The target is SufU, a zinc-dependent sulfurtransferase, and the binder is a nanobody. The site is a stretch of helix and loop, rich in acidic side chains.

Target sequence: MSDLYREHILDHYRNPRNYGTLEPRDRSFEDSNPLCGDRVRIDLRLDNGTITDIAFSGRGCAISQASASILTEMVKGQSLDFVKELTADDLLEELGIPISPARRKCALLSLKVLKAAAYGLNEWPE

Starting nanobody: EVQLVESGGGVVQPGGSLRLSCVASRITDDSYYRAWYRQTPGNQRDWLATISLGLFTKYADSVKGRFTVSRDNAKNTVYLQMNSLRPEDTALYYCRDADSGYWGQGTLVTVSS

The two are predicted to dock like this:
């Protein structure tokens, strides 16, 4: 079981989905985690409150990059209201491995950036 | 190519229940997320709930605790169980395949007061 989740994380790290930038784009935000130096940018293309396209870019550890890749797959084609209802626990559960308190911000930077891009929210997700 | 057909709409009294169904007529392996929306005249469609192939679910605040989304993957069918219905739940209810962007035609729910 843990080997399957490790392969999931490594797959998204080595083969990130939706990696890059969008042009044109409707929304964009970039932020960093000062504790580990990870940096994530997310671009959104929208139609009537629906995410029609999404991209992420940046650099960081395997957890932060895999988390961004997984998150973009979760939200592509979804309503911004779905994004509003996403919690930290939803993303952490989708990662499928235990995340230590020290690694929590690495895992959640992508969600923080997404919510900032989507709603202008400037808080770590709960 | 993929066609989504909603059913189960009708007229119900406040406090009542209905179960909606969304059947996909042609199966694609890239269809991971299915969602329910509703629409009142003159407004955009409002997202209600999403379910993944792996049974992850999320709900809009307006329906939490009253609506439950589920799926039967063998039948390519997603359900919306609607309990404790209110007059403000009156709307045209749509199924959406988030991966392909396809919409169903909608099924009308009327909660009479």
């Amino acid at each position: 079981m843990s080997d399957l989740y490790r392969e999931h994380i490594l797959d998204h790290y080595r083969n990130p989905r939706n990696y890059g930038t969008l042009e044109p784009r409707d929304r964009s935000f970039e932020d960093s985690n000062p504790l580990c130096g990870d940096r994530v940018r997310i671009d959104l293309r929208l139609d009537n409150g629906t995410i029609t396209d999404i991209a992420f870019s940046g650099r960081g550890c395997a957890i932060s990059q895999a988390s961004a890749s997984i998150l973009t797959e979760m939200v592509k084609g979804q309503s911004l209201d779905f994004v509003k209802e996403l919690t930290a626990d939803d993303l952490l559960e989708e990662l499928g491995i235990p995340i230590s308190p020290a690694r929590r911000k690495c895992a959640l930077l992508s969600l923080k950036v997404l919510k900032a891009a989507a709603y202008g929210l400037n808080e770590w997700p709960e | 190519e993929v066609q989504l057909v909603e059913s189960g709409g009708g007229v119900v009294q406040p406090g009542g229940s209905l179960r909606l169904s969304c059947v996909a007529s042609r199966i694609t392996d890239d269809s991971y997320y299915r969602a329910w929306y509703r629409q009142t005249p003159g407004n955009q469609r409002d997202w209600l709930a999403t379910i993944s192939l792996g049974l992850f679910t999320k709900y809009a605040d307006s329906v939490k605790g009253r609506f439950t989304v589920s799926r039967d993957n063998a039948k390519n069918t997603v359900y919306l169980q609607m309990n404790s219905l209110r007059p403000e739940d009156t709307a045209l209810y749509y199924c959406r395949d988030a991966d392909s962007g396809y919409w169903g035609q909608g099924t009308l729910v009327t909660v009479s007061s």

Numbering runs sequentially along each chain, with no antibody scheme, and residues are the binder's unless marked as the target's. Every structure and change in binding here is computed, not measured.

The starting design, the first lead, covers target F82 with framework W47 and CDR2 residues T50, F56 and K58. CDR1 meets target M74, and CDR3 meets target G77.

## Round 1

Q: What happens to binding when the binder carries T50N+Y59E?

A: It probably deteriorates sharply, and no reliable complex emerges. In CDR2, T50 hydrogen-bonds to target Q78 and rests against target F82, while Y59 only grazes target E85. Asparagine may fit poorly, and glutamate may be repelled by the acidic surface.

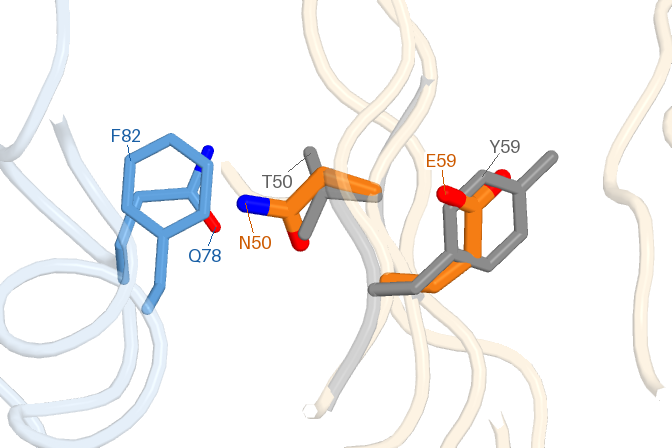
T50N+Y59E overlaid on the lead's pose near target Q78 and F82, with old side chains gray, new ones orange and target residues blue. Throughout, dashed lines are the polar contacts of just the one model drawn; the discussion ignores those that don't recur across predictions.

## Round 2

Q: Is S52K+D99T positive, negative or null for affinity?

A: Negative, most likely. S52 in CDR2 has no stable partner, whereas lysine forms a salt bridge with target E94. CDR3 position 99 makes no lasting contact either way. The contacts do not explain the decline.

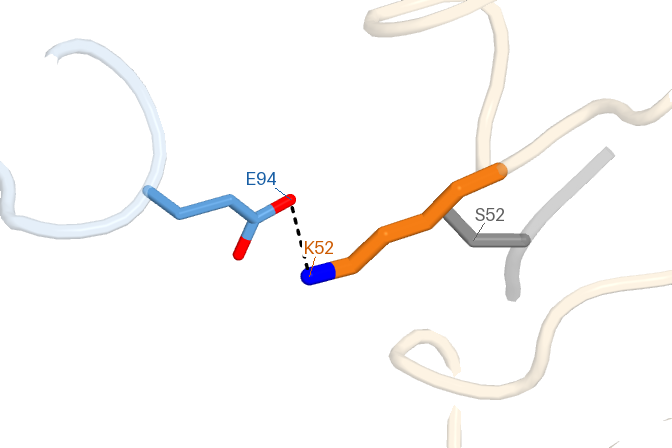
S52K beside target E94.

## Round 3

Q: Does Y33E+Y59K hurt or help binding?

A: It hurts badly in the prediction, leaving the pose uncertain. Y33 in CDR1 lies against target M74, and glutamate would trade that aromatic surface for a charge. Any attraction between K59 and target E85 apparently cannot compensate.

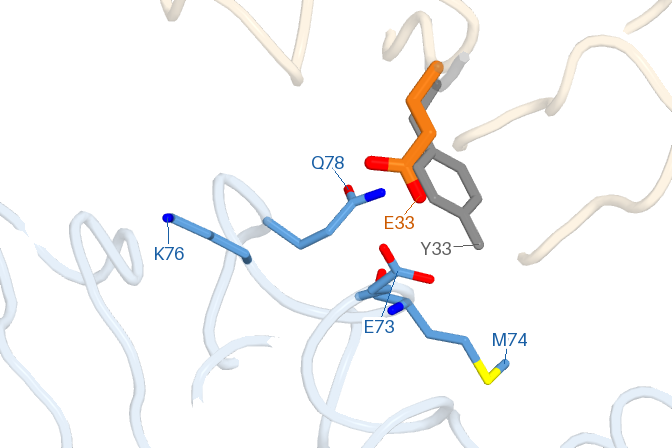
Y33E overlaid on the lead's pose near target E73, M74, K76 and Q78.

## Round 4

Q: Is binding impaired by Y33W+T50I?

A: Yes, severely, in the model, which finds no convincing placement. Tryptophan stays aromatic but may crowd target M74. Isoleucine keeps threonine's branching but lacks a hydroxyl to bond with target Q78.

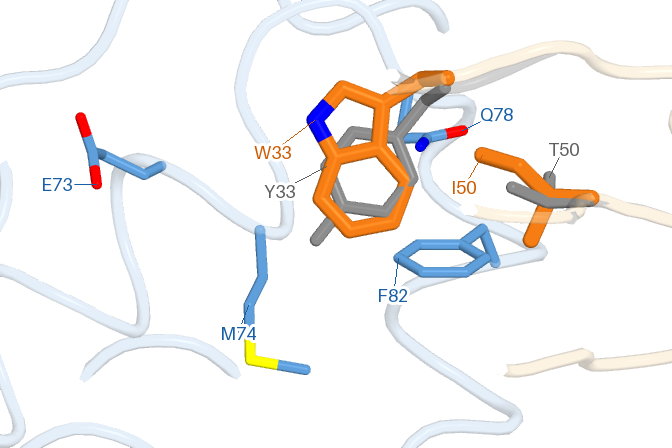
Y33W+T50I overlaid on the lead's pose near target E73, M74, Q78 and F82.

## Round 5

Q: Is the Y33E+T50M variant a stronger binder?

A: No, it is predicted to be far weaker, with no dependable pose. The ring against target M74 and the hydroxyl facing target Q78 are both gone, and either loss could be responsible.

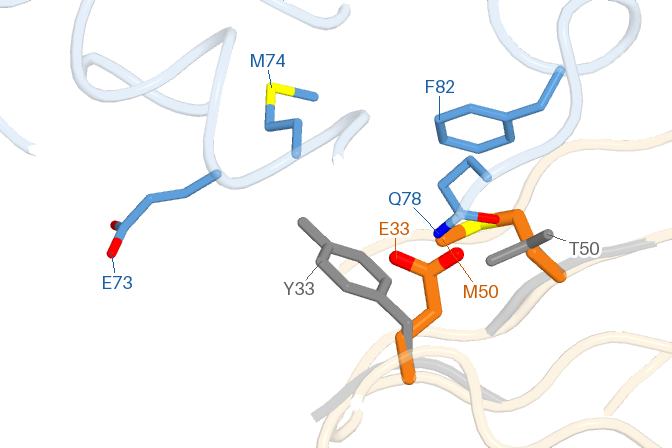
Y33E+T50M overlaid on the lead's pose near target E73, M74, Q78 and F82.

## Round 6

Q: How would binding shift if the binder took on Y33R+A98H?

A: It would likely weaken greatly, and the docking becomes doubtful. Arginine brings charge to the contact with target M74. In CDR3, little A98 sits against target G77, where histidine may lack room.

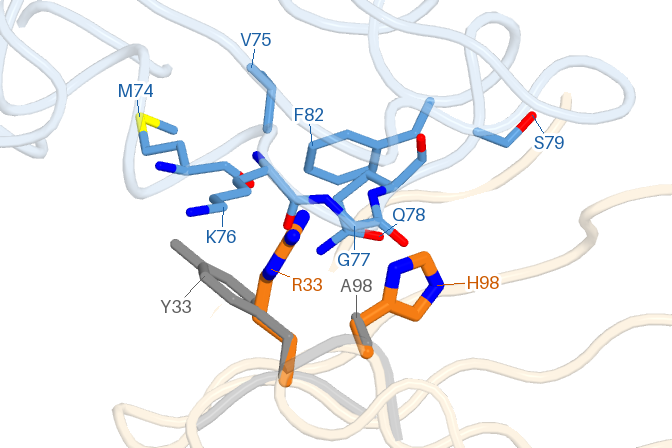
Y33R+A98H overlaid on the lead's pose near target M74, G77 and Q78.

## Round 7

Q: What happens to binding with T50I+R96K?

A: It probably falls steeply, with no trustworthy complex. Isoleucine again forfeits the hydrogen bond to target Q78. R96 in CDR3 bonds to the backbone of target G77, which the shorter lysine may not reach.

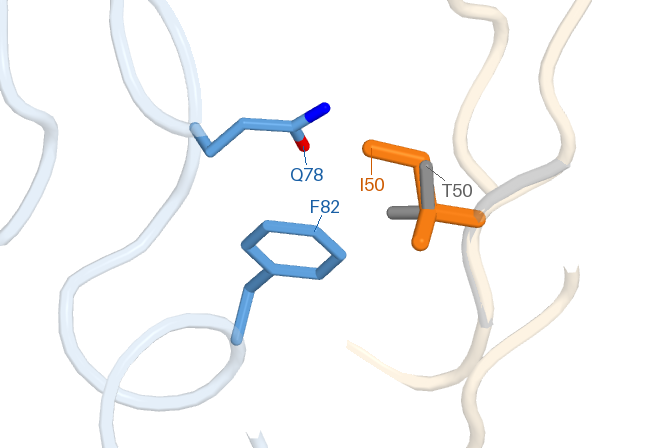
T50I overlaid on the lead's pose near target Q78 and F82.

## Round 8

Q: Is A98P+D99T positive, negative or null for affinity?

A: Positive, most likely, and this becomes the current lead. Proline keeps alanine's contact with target G77, adds target Q78 and may stiffen CDR3. T99 finds no stable partner, though it removes a negative charge from a binder facing an acidic target. Neither substitution can take sole credit.

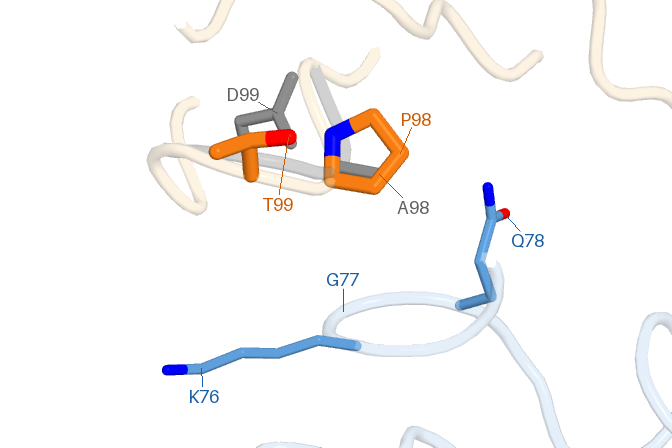
A98P+D99T near target K76, G77 and Q78.

## Round 9

Q: Does F56Y+Y59F hurt or help binding?

A: It is predicted to hurt greatly, and the pose becomes unreliable. F56 lies against target F82 and D90, where an added hydroxyl may not fit. Y59 loses its hydroxyl but hardly meets the target, so the contacts say little about its part.

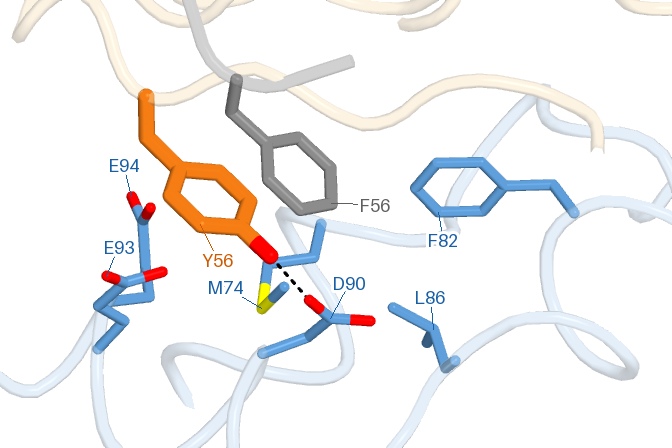
F56Y near target F82, L86 and D90.

## Round 10

Q: Is binding impaired by S52K+T57I?

A: No, the model has it roughly preserved, and the current lead stands. K52 again pairs with target E94, and F56 gains contact with target L86. CDR2 position 57 has no steady partner before or after. That salt bridge has now appeared twice without a net predicted benefit.

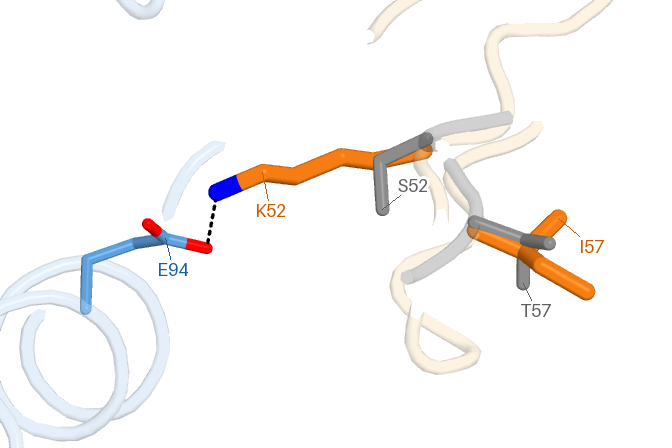
S52K+T57I near target E94.

## Round 11

Q: Is the T50Y+K58L variant a stronger binder?

A: No, it is modelled as much weaker, without a credible pose. K58 lies along target F82 and E85, hydrogen-bonds to that glutamate's backbone and forms a salt bridge with target D90. Leucine's side chain offers no such polar links, and tyrosine may overfill T50's place.

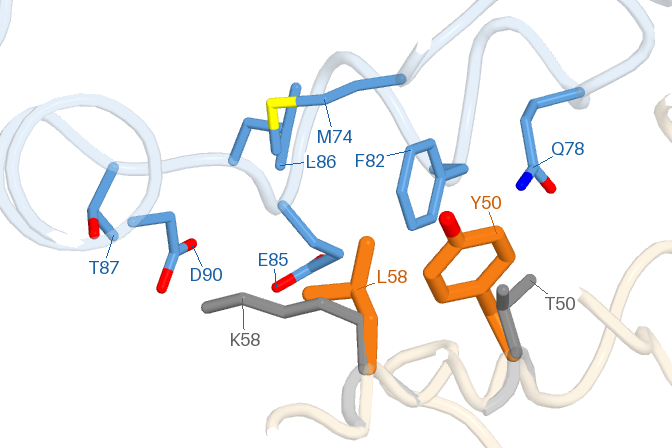
T50Y+K58L overlaid on the lead's pose near target Q78, F82, E85 and D90.

## Round 12

Q: How would binding shift with Y33I+K58R?

A: It would likely weaken drastically, leaving the binder's placement unclear. Isoleucine removes the ring against target M74. Arginine keeps the charge, but its broader tip may not fit between target E85 and D90.

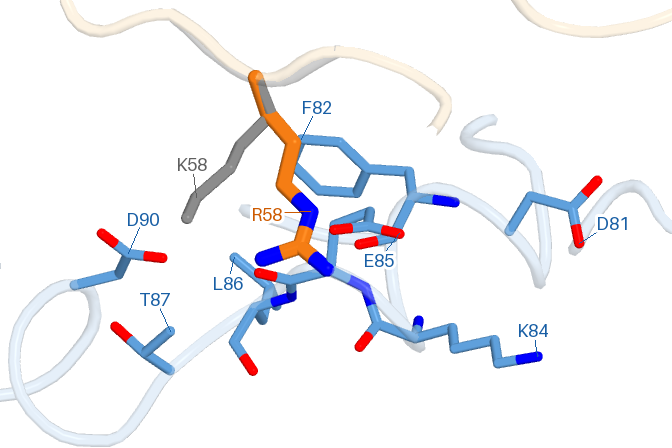
K58R overlaid on the lead's pose near target F82, E85 and D90.

## Round 13

Q: What happens to binding when the binder carries F56L+T57I?

A: It probably improves, making this the current lead. Leucine touches target F82 and D90 just as phenylalanine did, and I57 still has no steady partner. The contacts leave the gain unexplained, though a smaller hydrophobic side chain may sit more comfortably at 56.

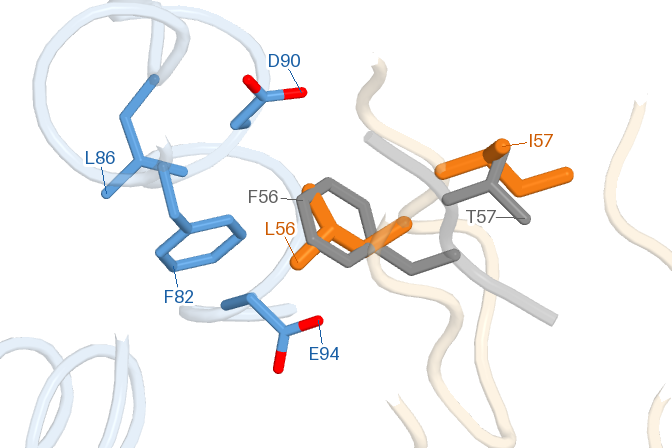
F56L+T57I near target F82, L86, D90 and E94.

## Round 14

Q: Is L53S+L55R positive, negative or null for affinity?

A: Null, most likely, so neither is kept. In CDR2, position 53 makes no lasting contact, while 55 exchanges packing against target E93 for a salt bridge to it. The two interactions may be worth about the same.

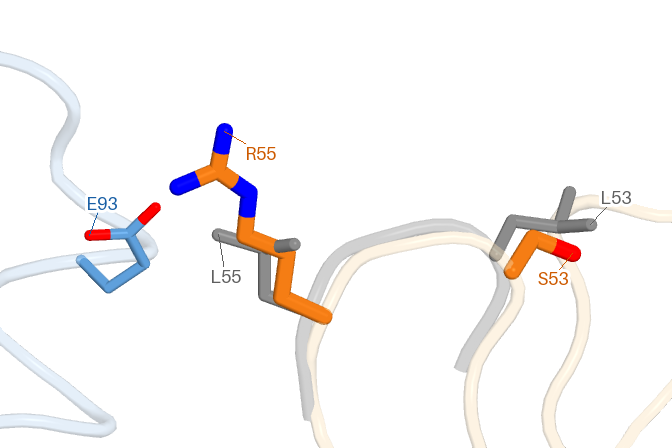
L53S+L55R near target E93.

## Round 15

Q: Does T50G+K58R hurt or help binding?

A: The prediction is that it hurts heavily, with no secure pose. Glycine removes the side chain touching target Q78 and F82, while arginine may disturb lysine's links to target E85 and D90.

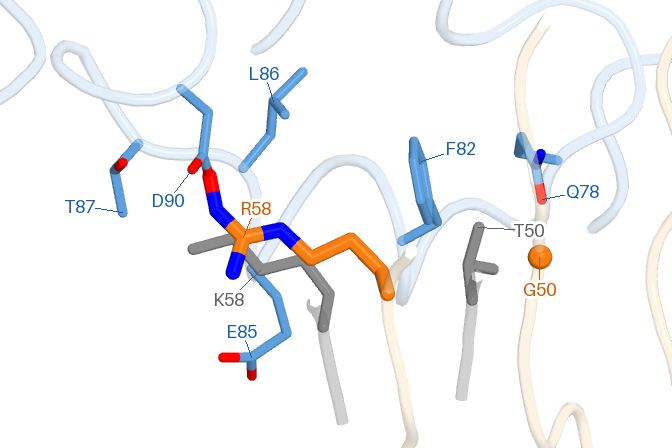
T50G+K58R near target Q78, F82, E85 and D90.

## Round 16

Q: Is binding impaired by K58R+Y59R?

A: Yes, it is expected to suffer severely, and the complex is uncertain. Extra positive charge near target E85 does not rescue K58R. All three variants containing that substitution fare badly, which suggests that shape matters here, though it is never tested alone.

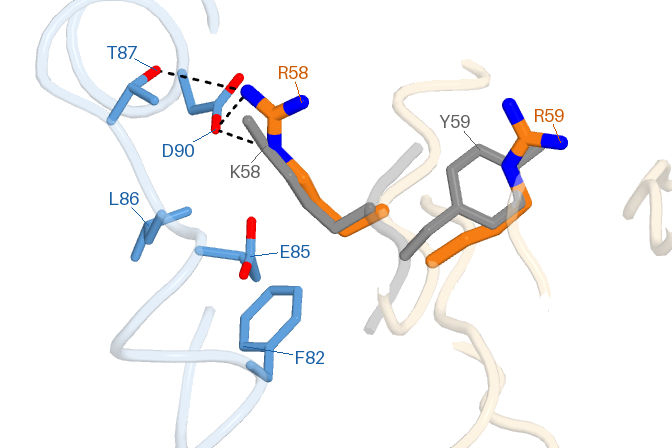
K58R+Y59R near target F82, E85 and D90.

## Round 17

Q: Is the L55R+T99N variant a stronger binder?

A: No, it is predicted to bind about as well, and the current lead stays. R55 again swaps packing for a salt bridge with target E93, and position 99 remains without a stable partner. Both positions appear tolerant.

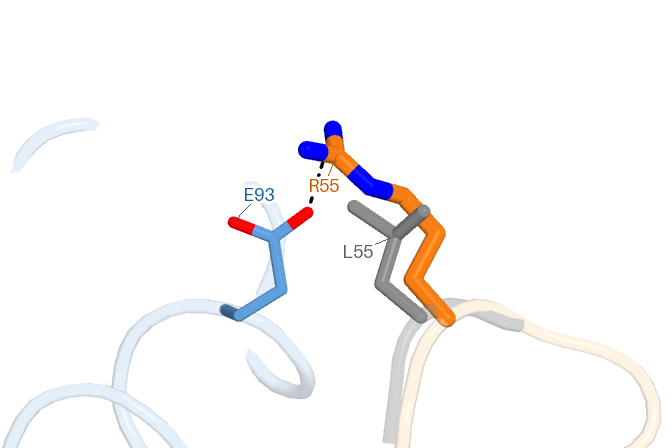
L55R beside target E93.

## Round 18

Q: How would binding shift with Y33F+K58Y?

A: It would likely weaken greatly, with no believable pose. Phenylalanine keeps a ring for target M74 and loses only a hydroxyl. Tyrosine cannot form lysine's salt bridge with target D90, making it the likelier culprit, though that is an inference.

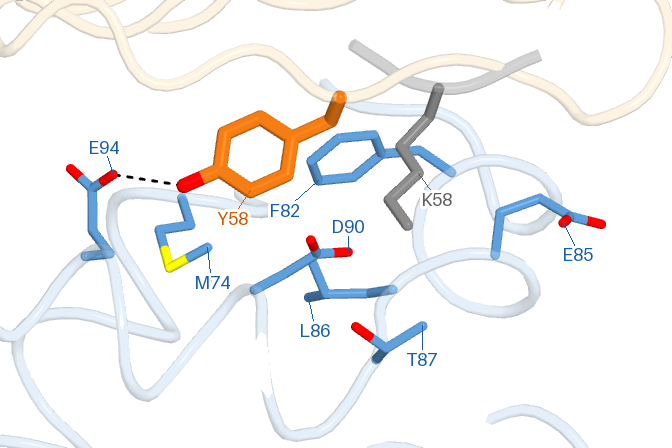
K58Y near target F82, E85 and D90.

## What the target wants

The best design, from round 13, carries F56L+T57I+A98P+D99T. It is predicted to bind far better than the start, with a confidently modelled interface.

Final sequence: EVQLVESGGGVVQPGGSLRLSCVASRITDDSYYRAWYRQTPGNQRDWLATISLGLLIKYADSVKGRFTVSRDNAKNTVYLQMNSLRPEDTALYYCRDPTSGYWGQGTLVTVSS

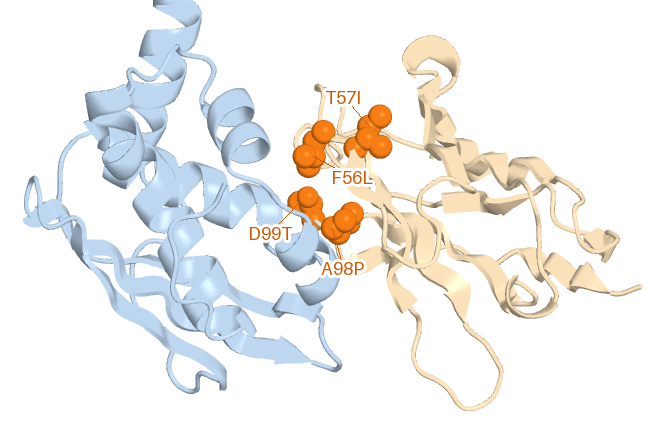
The final complex, target pale blue and binder pale orange, with side chains that differ from the start as orange spheres.

The predictions favor surrounding target F82 with aromatic W47, small hydroxyl-bearing T50, hydrophobic L56 and K58, whose charge also meets target D90. Around this core, they favor Y33 against target M74, and R96 and compact P98 against the target's G77 loop. Framework Q44 and K64, never varied, add polar links to target N48 and E85.

They disfavor replacing Y33, T50, K58 or Y59, despite the last one's slight contact. Because substitutions come in pairs, individual blame remains uncertain. Larger side chains at 56 and 98 also look risky, and new salt bridges to target E93 or E94 bring no net predicted gain. The favored changes are modest, uncharged ones that leave the existing hydrogen bonds and salt bridges intact.